Scientist: The target is VapC47, a ribonuclease from the PVC group of bacteria, or possibly one domain of it.

Its sequence is: MTVYLDTSVILRVLFRESNPTPDWGRWAAAYASRLWHTEGLRVVDRMRLNGAINDRQVAQLRREFDRVHRGLHIVSVSERVLARAGDALPTVVGTLDAIHLATALCLRDTTEIDAFLTHDTQLGTAAAAMGFVVHGL

The starting binder, an 86-residue minibinder, is: HRRRGRDGETREDRRERRRRREADQEEFDILYPKIDAAQEQIAEVMAILSASGGKNEAAKKRLEKLQKKEEKLQKQNDEVLKRLRR

The predicted pose of the binder on its target:
Amino acid sequence: MTVYLDTSVILRVLFRESNPTPDWGRWAAAYASRLWHTEGLRVVDRMRLNGAINDRQVAQLRREFDRVHRGLHIVSVSERVLARAGDALPTVVGTLDAIHLATALCLRDTTEIDAFLTHDTQLGTAAAAMGFVVHGL
Amino acid sequence: HRRRGRDGETREDRRERRRRREADQEEFDILYPKIDAAQEQIAEVMAILSASGGKNEAAKKRLEKLQKKEEKLQKQNDEVLKRLRR
Repeated sequence: MTVYLDTSVILRVLFRESNPTPDWGRWAAAYASRLWHTEGLRVVDRMRLNGAINDRQVAQLRREFDRVHRGLHIVSVSERVLARAGDALPTVVGTLDAIHLATALCLRDTTEIDAFLTHDTQLGTAAAAMGFVVHGL
Repeated sequence: HRRRGRDGETREDRRERRRRREADQEEFDILYPKIDAAQEQIAEVMAILSASGGKNEAAKKRLEKLQKKEEKLQKQNDEVLKRLRR
């Protein structure tokens, strides 16, 4: 089974939250946008700036983020992806969600993507409308 | 005057809030490796069950216990993260 993961799925696992995807690490291939790593690090940095985590915890989380990043098939935010993200979509999504969806759409042209995984209802609705099987809602 | 902020929070109130936040940070540090260990143990037991075609009753009981432990720890972690993220 080959899947596309948005940032929310990866972060739930990395922060050890409840109800993570049950199949983490068990897929034949897992794809994610290069955007996920930036989005995740922005979350960690905001937590640090708000005093929620200390420097040691930041370093630990960044090491985990890098390890996960190396284990995923990372798709660049290319001009093709950005152009596709700017095209009309069937339901309301923000720019970052549109980039995730466009990444999966561009992948589907050359790779069979069995499911689109997200915990975000708005993104999940858009992915389903584009014909993806959606899990994680 | 000097000991009270504009919003009525005292120096002692600020110190207490800081202590609670530090306790939450420590709890996150304690929970993180415990959850990792439970998840690793679950993966090991699931491999044993797969190899035995699901027929190992001791492994089934251990899996159930580990899954309950993981869920309890994750729910505790959720509450800690909610407090840390506000």

What is the site like?

Colleague: It mixes helices and loops. One stretch of the target runs from Phe15 through Arg16, Glu17 and Ser18 to Pro20, with Arg26 further along. Another includes Gly51, Ala52, Ile53, Arg56, Gln57 and Leu61. Two binder helices lie against them. Every structure and every gain, loss or tie here is a computed estimate, not a measurement.

Scientist: The starting design is our first lead. Does a candidate with leucine in place of Asp36 and lysine in place of Gln74 compromise recognition?

Colleague: Yes, predicted recognition is badly compromised, and no reliable pose emerges. Asp36 in the first helix has a salt bridge to target Arg16, which leucine cannot make. Gln74 in the second rests against target Glu17 and Ser18. Losing the bridge is a plausible cause, but the mutations can't be separated.

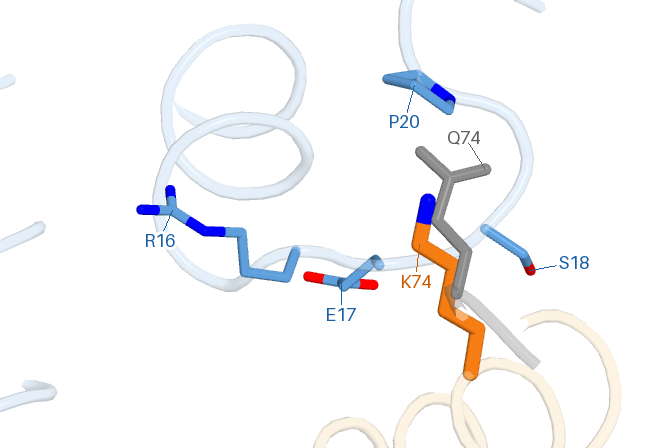
Lysine in place of Gln74 near target Arg16, Glu17, Ser18 and Pro20, with the old side chain gray, the new one orange and target residues blue. Throughout, dashed lines are the polar contacts of just the one model drawn; the text goes by what most predictions agree on, which may be fewer bonds.

Scientist: With serine in place of Asp29 and phenylalanine in place of Arg85, is the binder stronger or weaker?

Colleague: Weaker, by prediction, and its placement is uncertain. Asp29 pairs with target Arg56, and Arg85 with target Glu17. Neutral replacements give up both attractions.

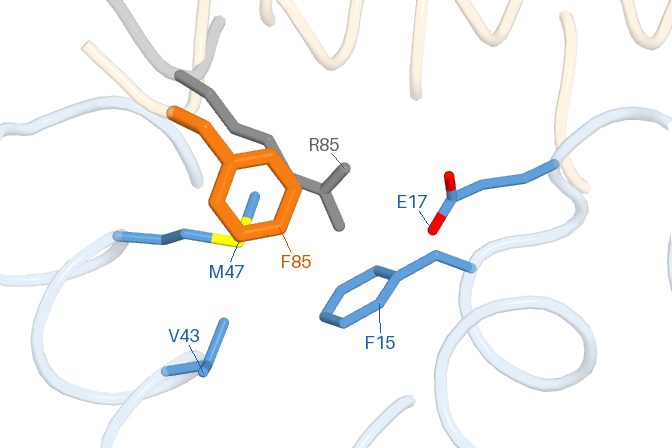
Phenylalanine in place of Arg85, with target Phe15, Glu17, Val43 and Met47.

Scientist: Would you expect proline in place of Asp7 and leucine in place of Gln74 to help engagement?

Colleague: Yes, they should help. Loop position 7 has no lasting target contact either way. Leu74 trades Glu17 for Arg16 and Pro20 while keeping Ser18, and their nonpolar portions probably suit it. Binder Asp78 also escapes the like charge of target Glu17, though binder Leu81 loses touch with that residue. Both mutations enter the current lead.

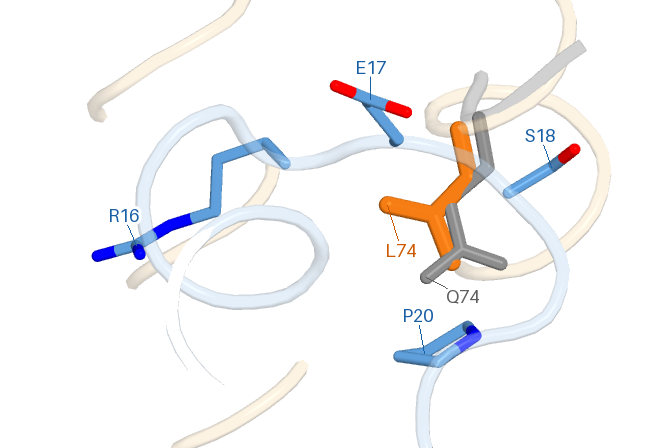
Leucine in place of Gln74, with target Arg16, Glu17, Ser18 and Pro20.

Scientist: Proline in place of Arg2 and glutamate in place of Met46: good idea or bad?

Colleague: Good idea; predicted affinity rises. Met46, in the first helix, only leans on target Arg26, whereas glutamate forms a salt bridge with it. That is the likelier explanation, since loop position 2 has no consistent contact here. Both are carried forward.

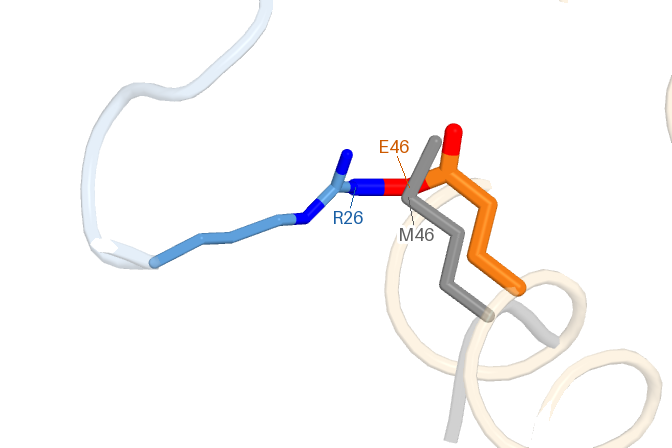
Glutamate in place of Met46, with target Arg26.

Scientist: Is binding impaired by methionine in place of Gln25 and phenylalanine in place of Leu81?

Colleague: Yes, severely in the prediction, which finds no trustworthy pose. Gln25 hydrogen-bonds to the target backbone at Gly51 and Ala52, a job methionine's side chain can't take over. Leu81 sits against target Phe15, where a ring might crowd.

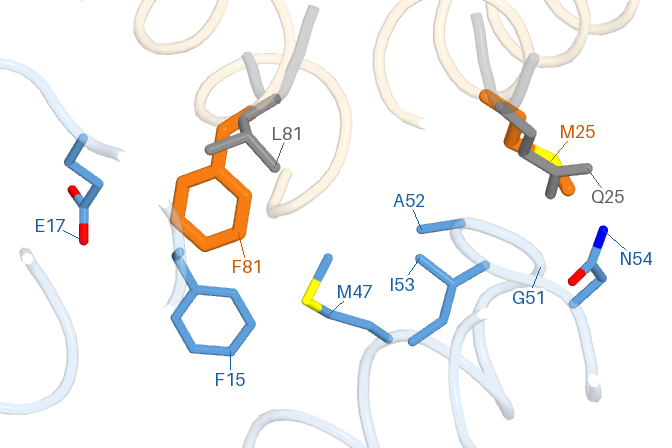
Methionine in place of Gln25 and phenylalanine in place of Leu81, with target Phe15, Glu17, Met47 and Gly51 to Asn54.

Scientist: Do serine in place of Thr10 and valine in place of Tyr32 improve on the current lead?

Colleague: No, they are predicted roughly equal, so the lead stays. Loop position 10 has no regular partner. Tyr32 hydrogen-bonds to the target's Leu14 backbone and Arg16, and packs against Arg16 and Glu64. Valine keeps only the Arg16 packing, suggesting those hydrogen bonds are dispensable.

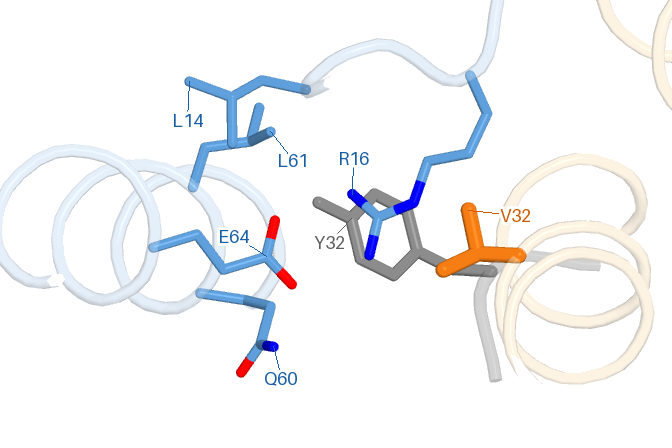
Valine in place of Tyr32, with target Leu14, Arg16, Gln60, Leu61 and Glu64.

Scientist: Do phenylalanine in place of Leu74 and methionine in place of Leu81 compromise recognition?

Colleague: Yes, modelled recognition falls sharply. Phe74 covers target Arg16 to Ser18 and reaches Pro20, and Met81 still meets Phe15. Binder Arg21 loses its hydrogen bond to the Gly51 backbone, but the contacts hardly explain so large a drop.

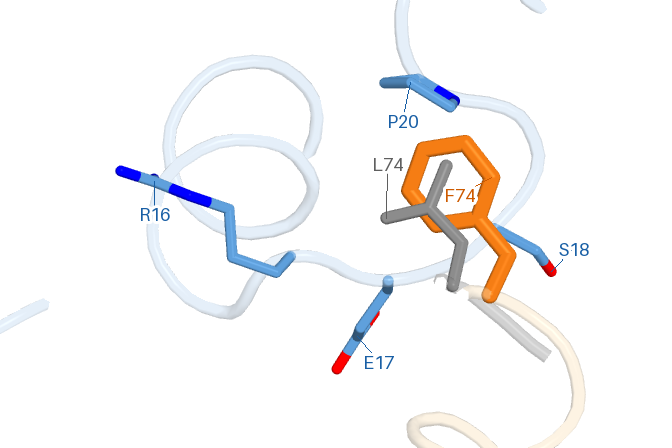
Phenylalanine in place of Leu74, with target Arg16, Glu17, Ser18 and Pro20.

Scientist: Stronger or weaker with methionine in place of Asp29 and arginine in place of Gln39?

Colleague: Much weaker, as computed. In the current lead, Asp29 hydrogen-bonds to target Gln57; methionine merely lies against it and Arg56. Gln39 just grazes target Arg16, and arginine there brings like charges together. Both could hurt.

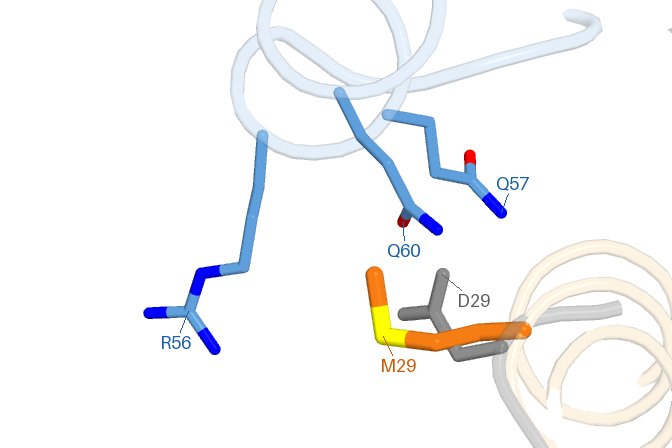
Methionine in place of Asp29, with target Arg56, Gln57 and Gln60.

Scientist: Should tyrosine in place of Leu74 and glutamine in place of Asn77 help engagement?

Colleague: No, they should hinder it greatly, and the pose is unresolved. Asn77 hydrogen-bonds to the target backbone at Phe15 and Arg16. A longer amide may overshoot, and tyrosine may be too bulky for leucine's spot.

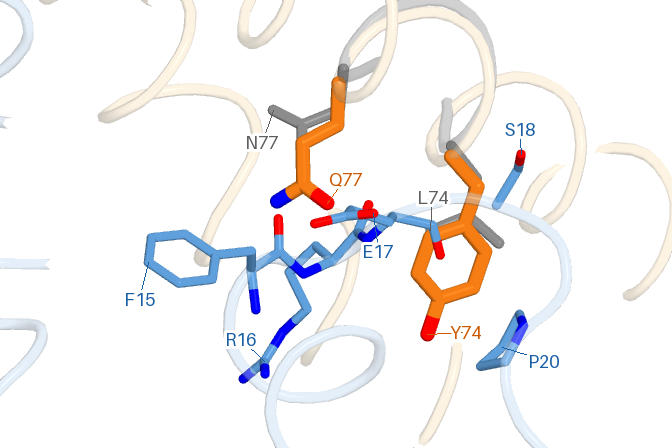
Tyrosine in place of Leu74 and glutamine in place of Asn77, laid onto the earlier design's pose, with target Phe15 to Ser18 and Pro20.

Scientist: Valine in place of Asp29 and glutamine in place of Leu74: good or bad for binding?

Colleague: Bad; predicted binding drops steeply. Valine only brushes target Asn54 and Gln57, without aspartate's hydrogen bond, and the restored Gln74 lets go of Arg16. Binder Arg21 and Gln25 also lose their bonds to the target backbone at Gly51 and Ala52, respectively.

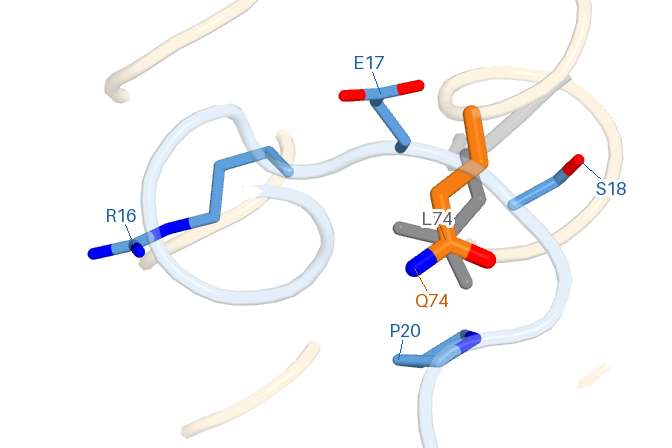
Glutamine in place of Leu74, with target Arg16, Glu17, Ser18 and Pro20.

Scientist: Is binding impaired by glutamine in place of Arg21 and asparagine in place of Gln25?

Colleague: Yes, it is predicted to be. Position 21 shifts its hydrogen bond from the target's Gly51 backbone to that of Asn50. Asn25 bonds to Ala52 and Gln57 but loses the Gly51 bond and glutamine's packing, perhaps because it is too short.

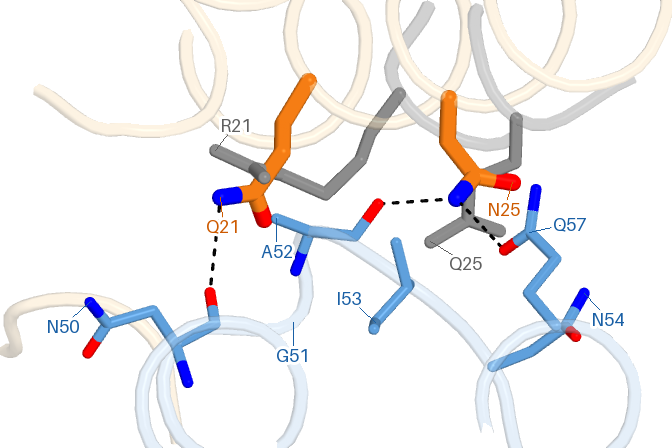
Asparagine in place of Gln25 and glutamine in place of Arg21, with target Asn50 to Asn54 and Gln57.

Scientist: Are lysine in place of Glu46 and histidine in place of Arg85 an improvement?

Colleague: No, a predicted step backward. The salt bridges to target Arg26 and Glu17 both go. Lys46 still rests on Arg26 and bonds to the target's Pro22 backbone, while His85 scarcely reaches the target. Binder Arg86 picks up Glu17, apparently without making up the loss.

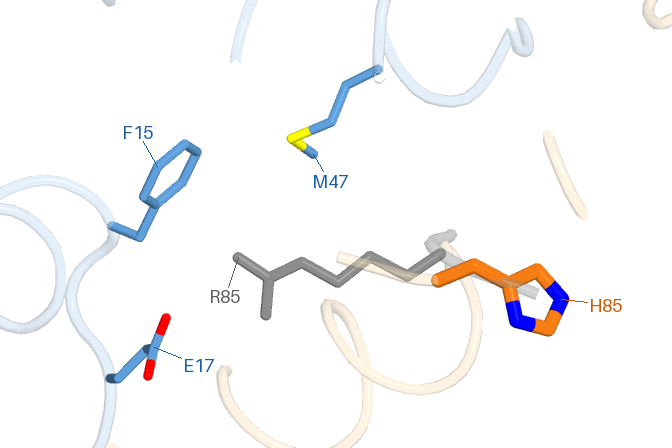
Histidine in place of Arg85, with target Phe15, Glu17 and Met47.

Scientist: Do alanine in place of Asp29 and serine in place of Asp36 compromise recognition?

Colleague: Yes, heavily, according to the model. Alanine cannot hydrogen-bond to target Gln57, and Ser36 reduces the Arg16 salt bridge to a hydrogen bond. Binder Arg21 and Gln25 lose some backbone bonding too. These aspartates probably matter because each lies near a target arginine.

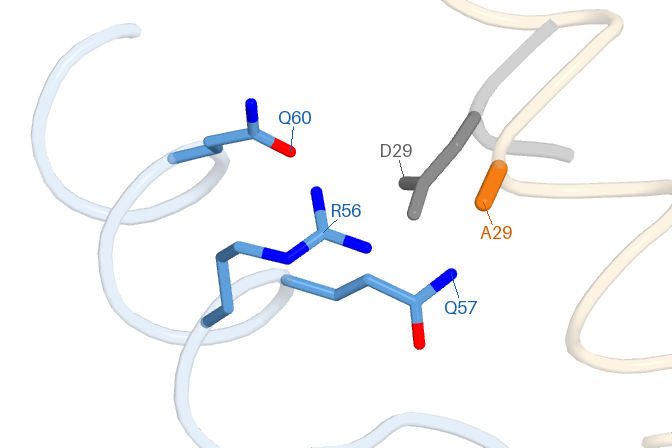
Alanine in place of Asp29, with target Arg56, Gln57 and Gln60.

Scientist: Stronger or weaker with tryptophan in place of Arg21 and glutamate in place of Tyr32?

Colleague: Far weaker by prediction, with no dependable pose. Tryptophan may fit poorly where arginine meets target Gly51, and glutamate could be repelled by target Glu64, which tyrosine touches. Either might be responsible.

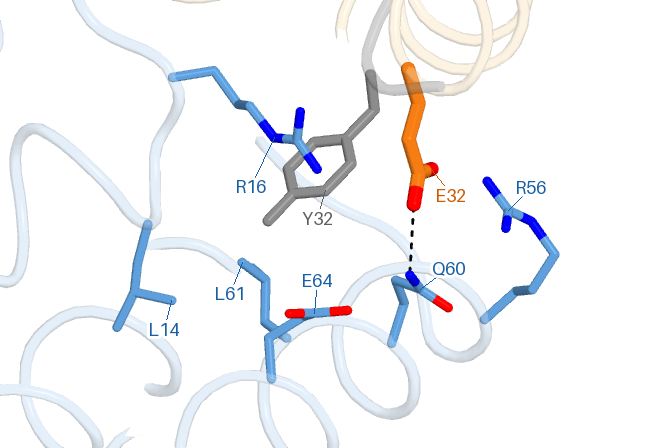
Glutamate in place of Tyr32, with target Leu14, Arg16, Arg56, Gln60, Leu61 and Glu64.

Scientist: Would arginine in place of both Tyr32 and Ala43 help engagement?

Colleague: No, predicted engagement seems unaffected, and neither is kept. Arg32 retains the bond to the target's Leu14 backbone and the Arg16 packing. Its new salt bridge with Glu64 may be offset by repulsion from Arg16. Position 43 only skims target Arg26 either way.

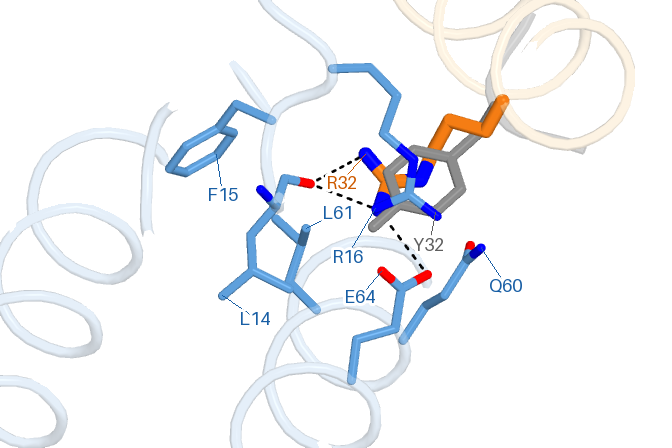
Arginine in place of Tyr32, with target Leu14 to Arg16, Gln60, Leu61 and Glu64.

Scientist: Tryptophan in place of Phe28 and asparagine in place of Asp78: good idea or bad?

Colleague: Neither, really; computed binding holds steady and the lead is unchanged. Phe28 makes only glancing contact, whereas tryptophan packs against target Phe15, Ile53, Gln57 and Leu61. Asn78 preserves aspartate's hydrogen bonds to target Ser18, though binder Leu74 loses contact with that serine. The extra packing brings no net gain here.

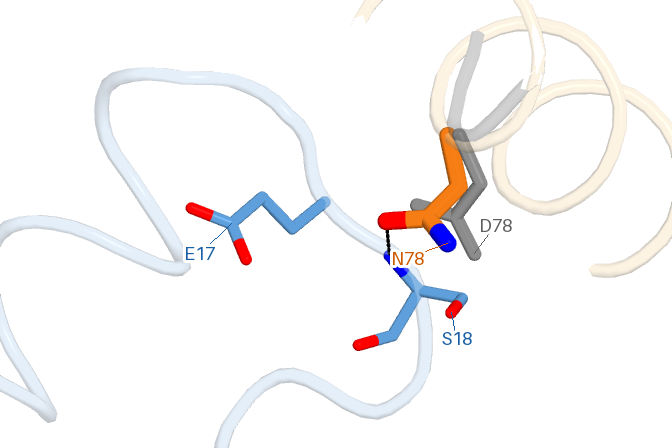
Asparagine in place of Asp78, with target Glu17 and Ser18.

Scientist: Is binding impaired by tryptophan in place of Phe28 and isoleucine in place of Tyr32?

Colleague: Not at all; it's predicted to be enhanced. Trp28 settles onto the target's hydrophobic Phe15, Ile53 and Leu61. Ile32 gives up tyrosine's hydrogen bonds but stays against Arg16, which binder Asn77 now packs on too. Since the candidate with Trp28 and Asn78 only tied, the combination may matter, with isoleucine perhaps making room one helical turn away. Both join the current lead.

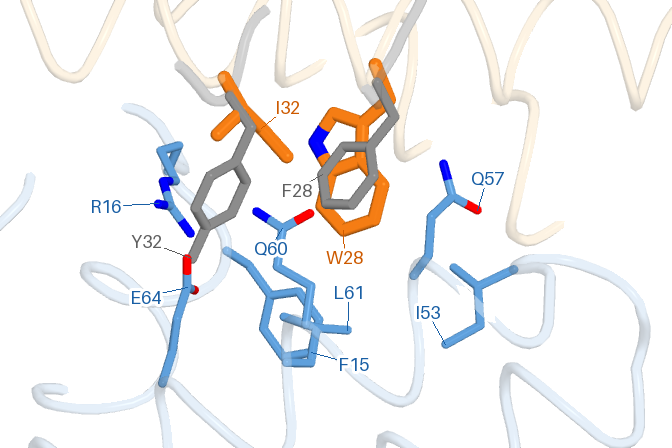
Isoleucine in place of Tyr32 and tryptophan in place of Phe28, with target Phe15, Arg16, Ile53, Gln57, Gln60, Leu61 and Glu64.

Scientist: Does phenylalanine in place of both Gln25 and Leu74 improve on that lead?

Colleague: No, it is a large predicted step backward. Phe25 lies against target Ala52, Ile53 and Asn54 but can't make glutamine's side-chain bonds to the Gly51 and Ala52 backbone. Phe74 adds contact with Glu17, yet every candidate with a ring there fares poorly.

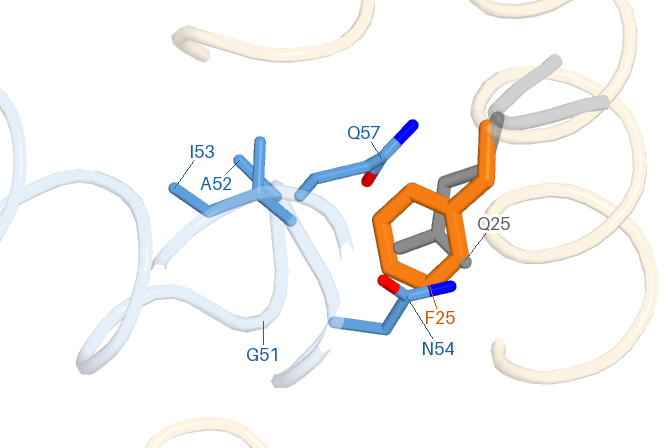
Phenylalanine in place of Gln25, with target Gly51 to Asn54 and Gln57.

Scientist: Which design is best overall?

Colleague: The one carrying Pro2, Pro7, Trp28, Ile32, Glu46 and Leu74. It is predicted to bind far better than the start, with a confidently modelled interface in which Pro2 also touches target Asn50.

Its sequence is: HPRRGRPGETREDRRERRRRREADQEEWDILIPKIDAAQEQIAEVEAILSASGGKNEAAKKRLEKLQKKEEKLLKQNDEVLKRLRR

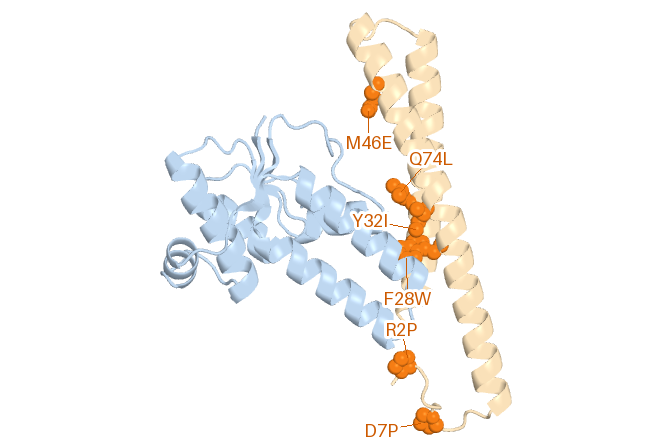
The final complex, with the target pale blue, the binder pale orange and side chains that differ from the start as orange spheres.

Scientist: So what does this target want from a binder?

Colleague: The mutations come in pairs, so individual roles are inferred. The predictions favor complementary charges: binder Asp29, Asp36 and Glu46 facing target Arg56, Arg16 and Arg26, and binder Arg85 facing Glu17. They favor amides of the right length for the target's exposed backbone, Gln25 at Gly51 and Ala52 and Asn77 at Phe15 and Arg16, with Arg21 beside Gly51 and aspartate or asparagine at 78 for Ser18. For packing they favor leucine at 74 and 81, and Trp28 on the hydrophobic patch together with Ile32, although position 32 tolerates several side chains. They argue against removing those charges, replacing Gln25, or putting aromatic rings at 74, even when a larger side chain touches more of the target.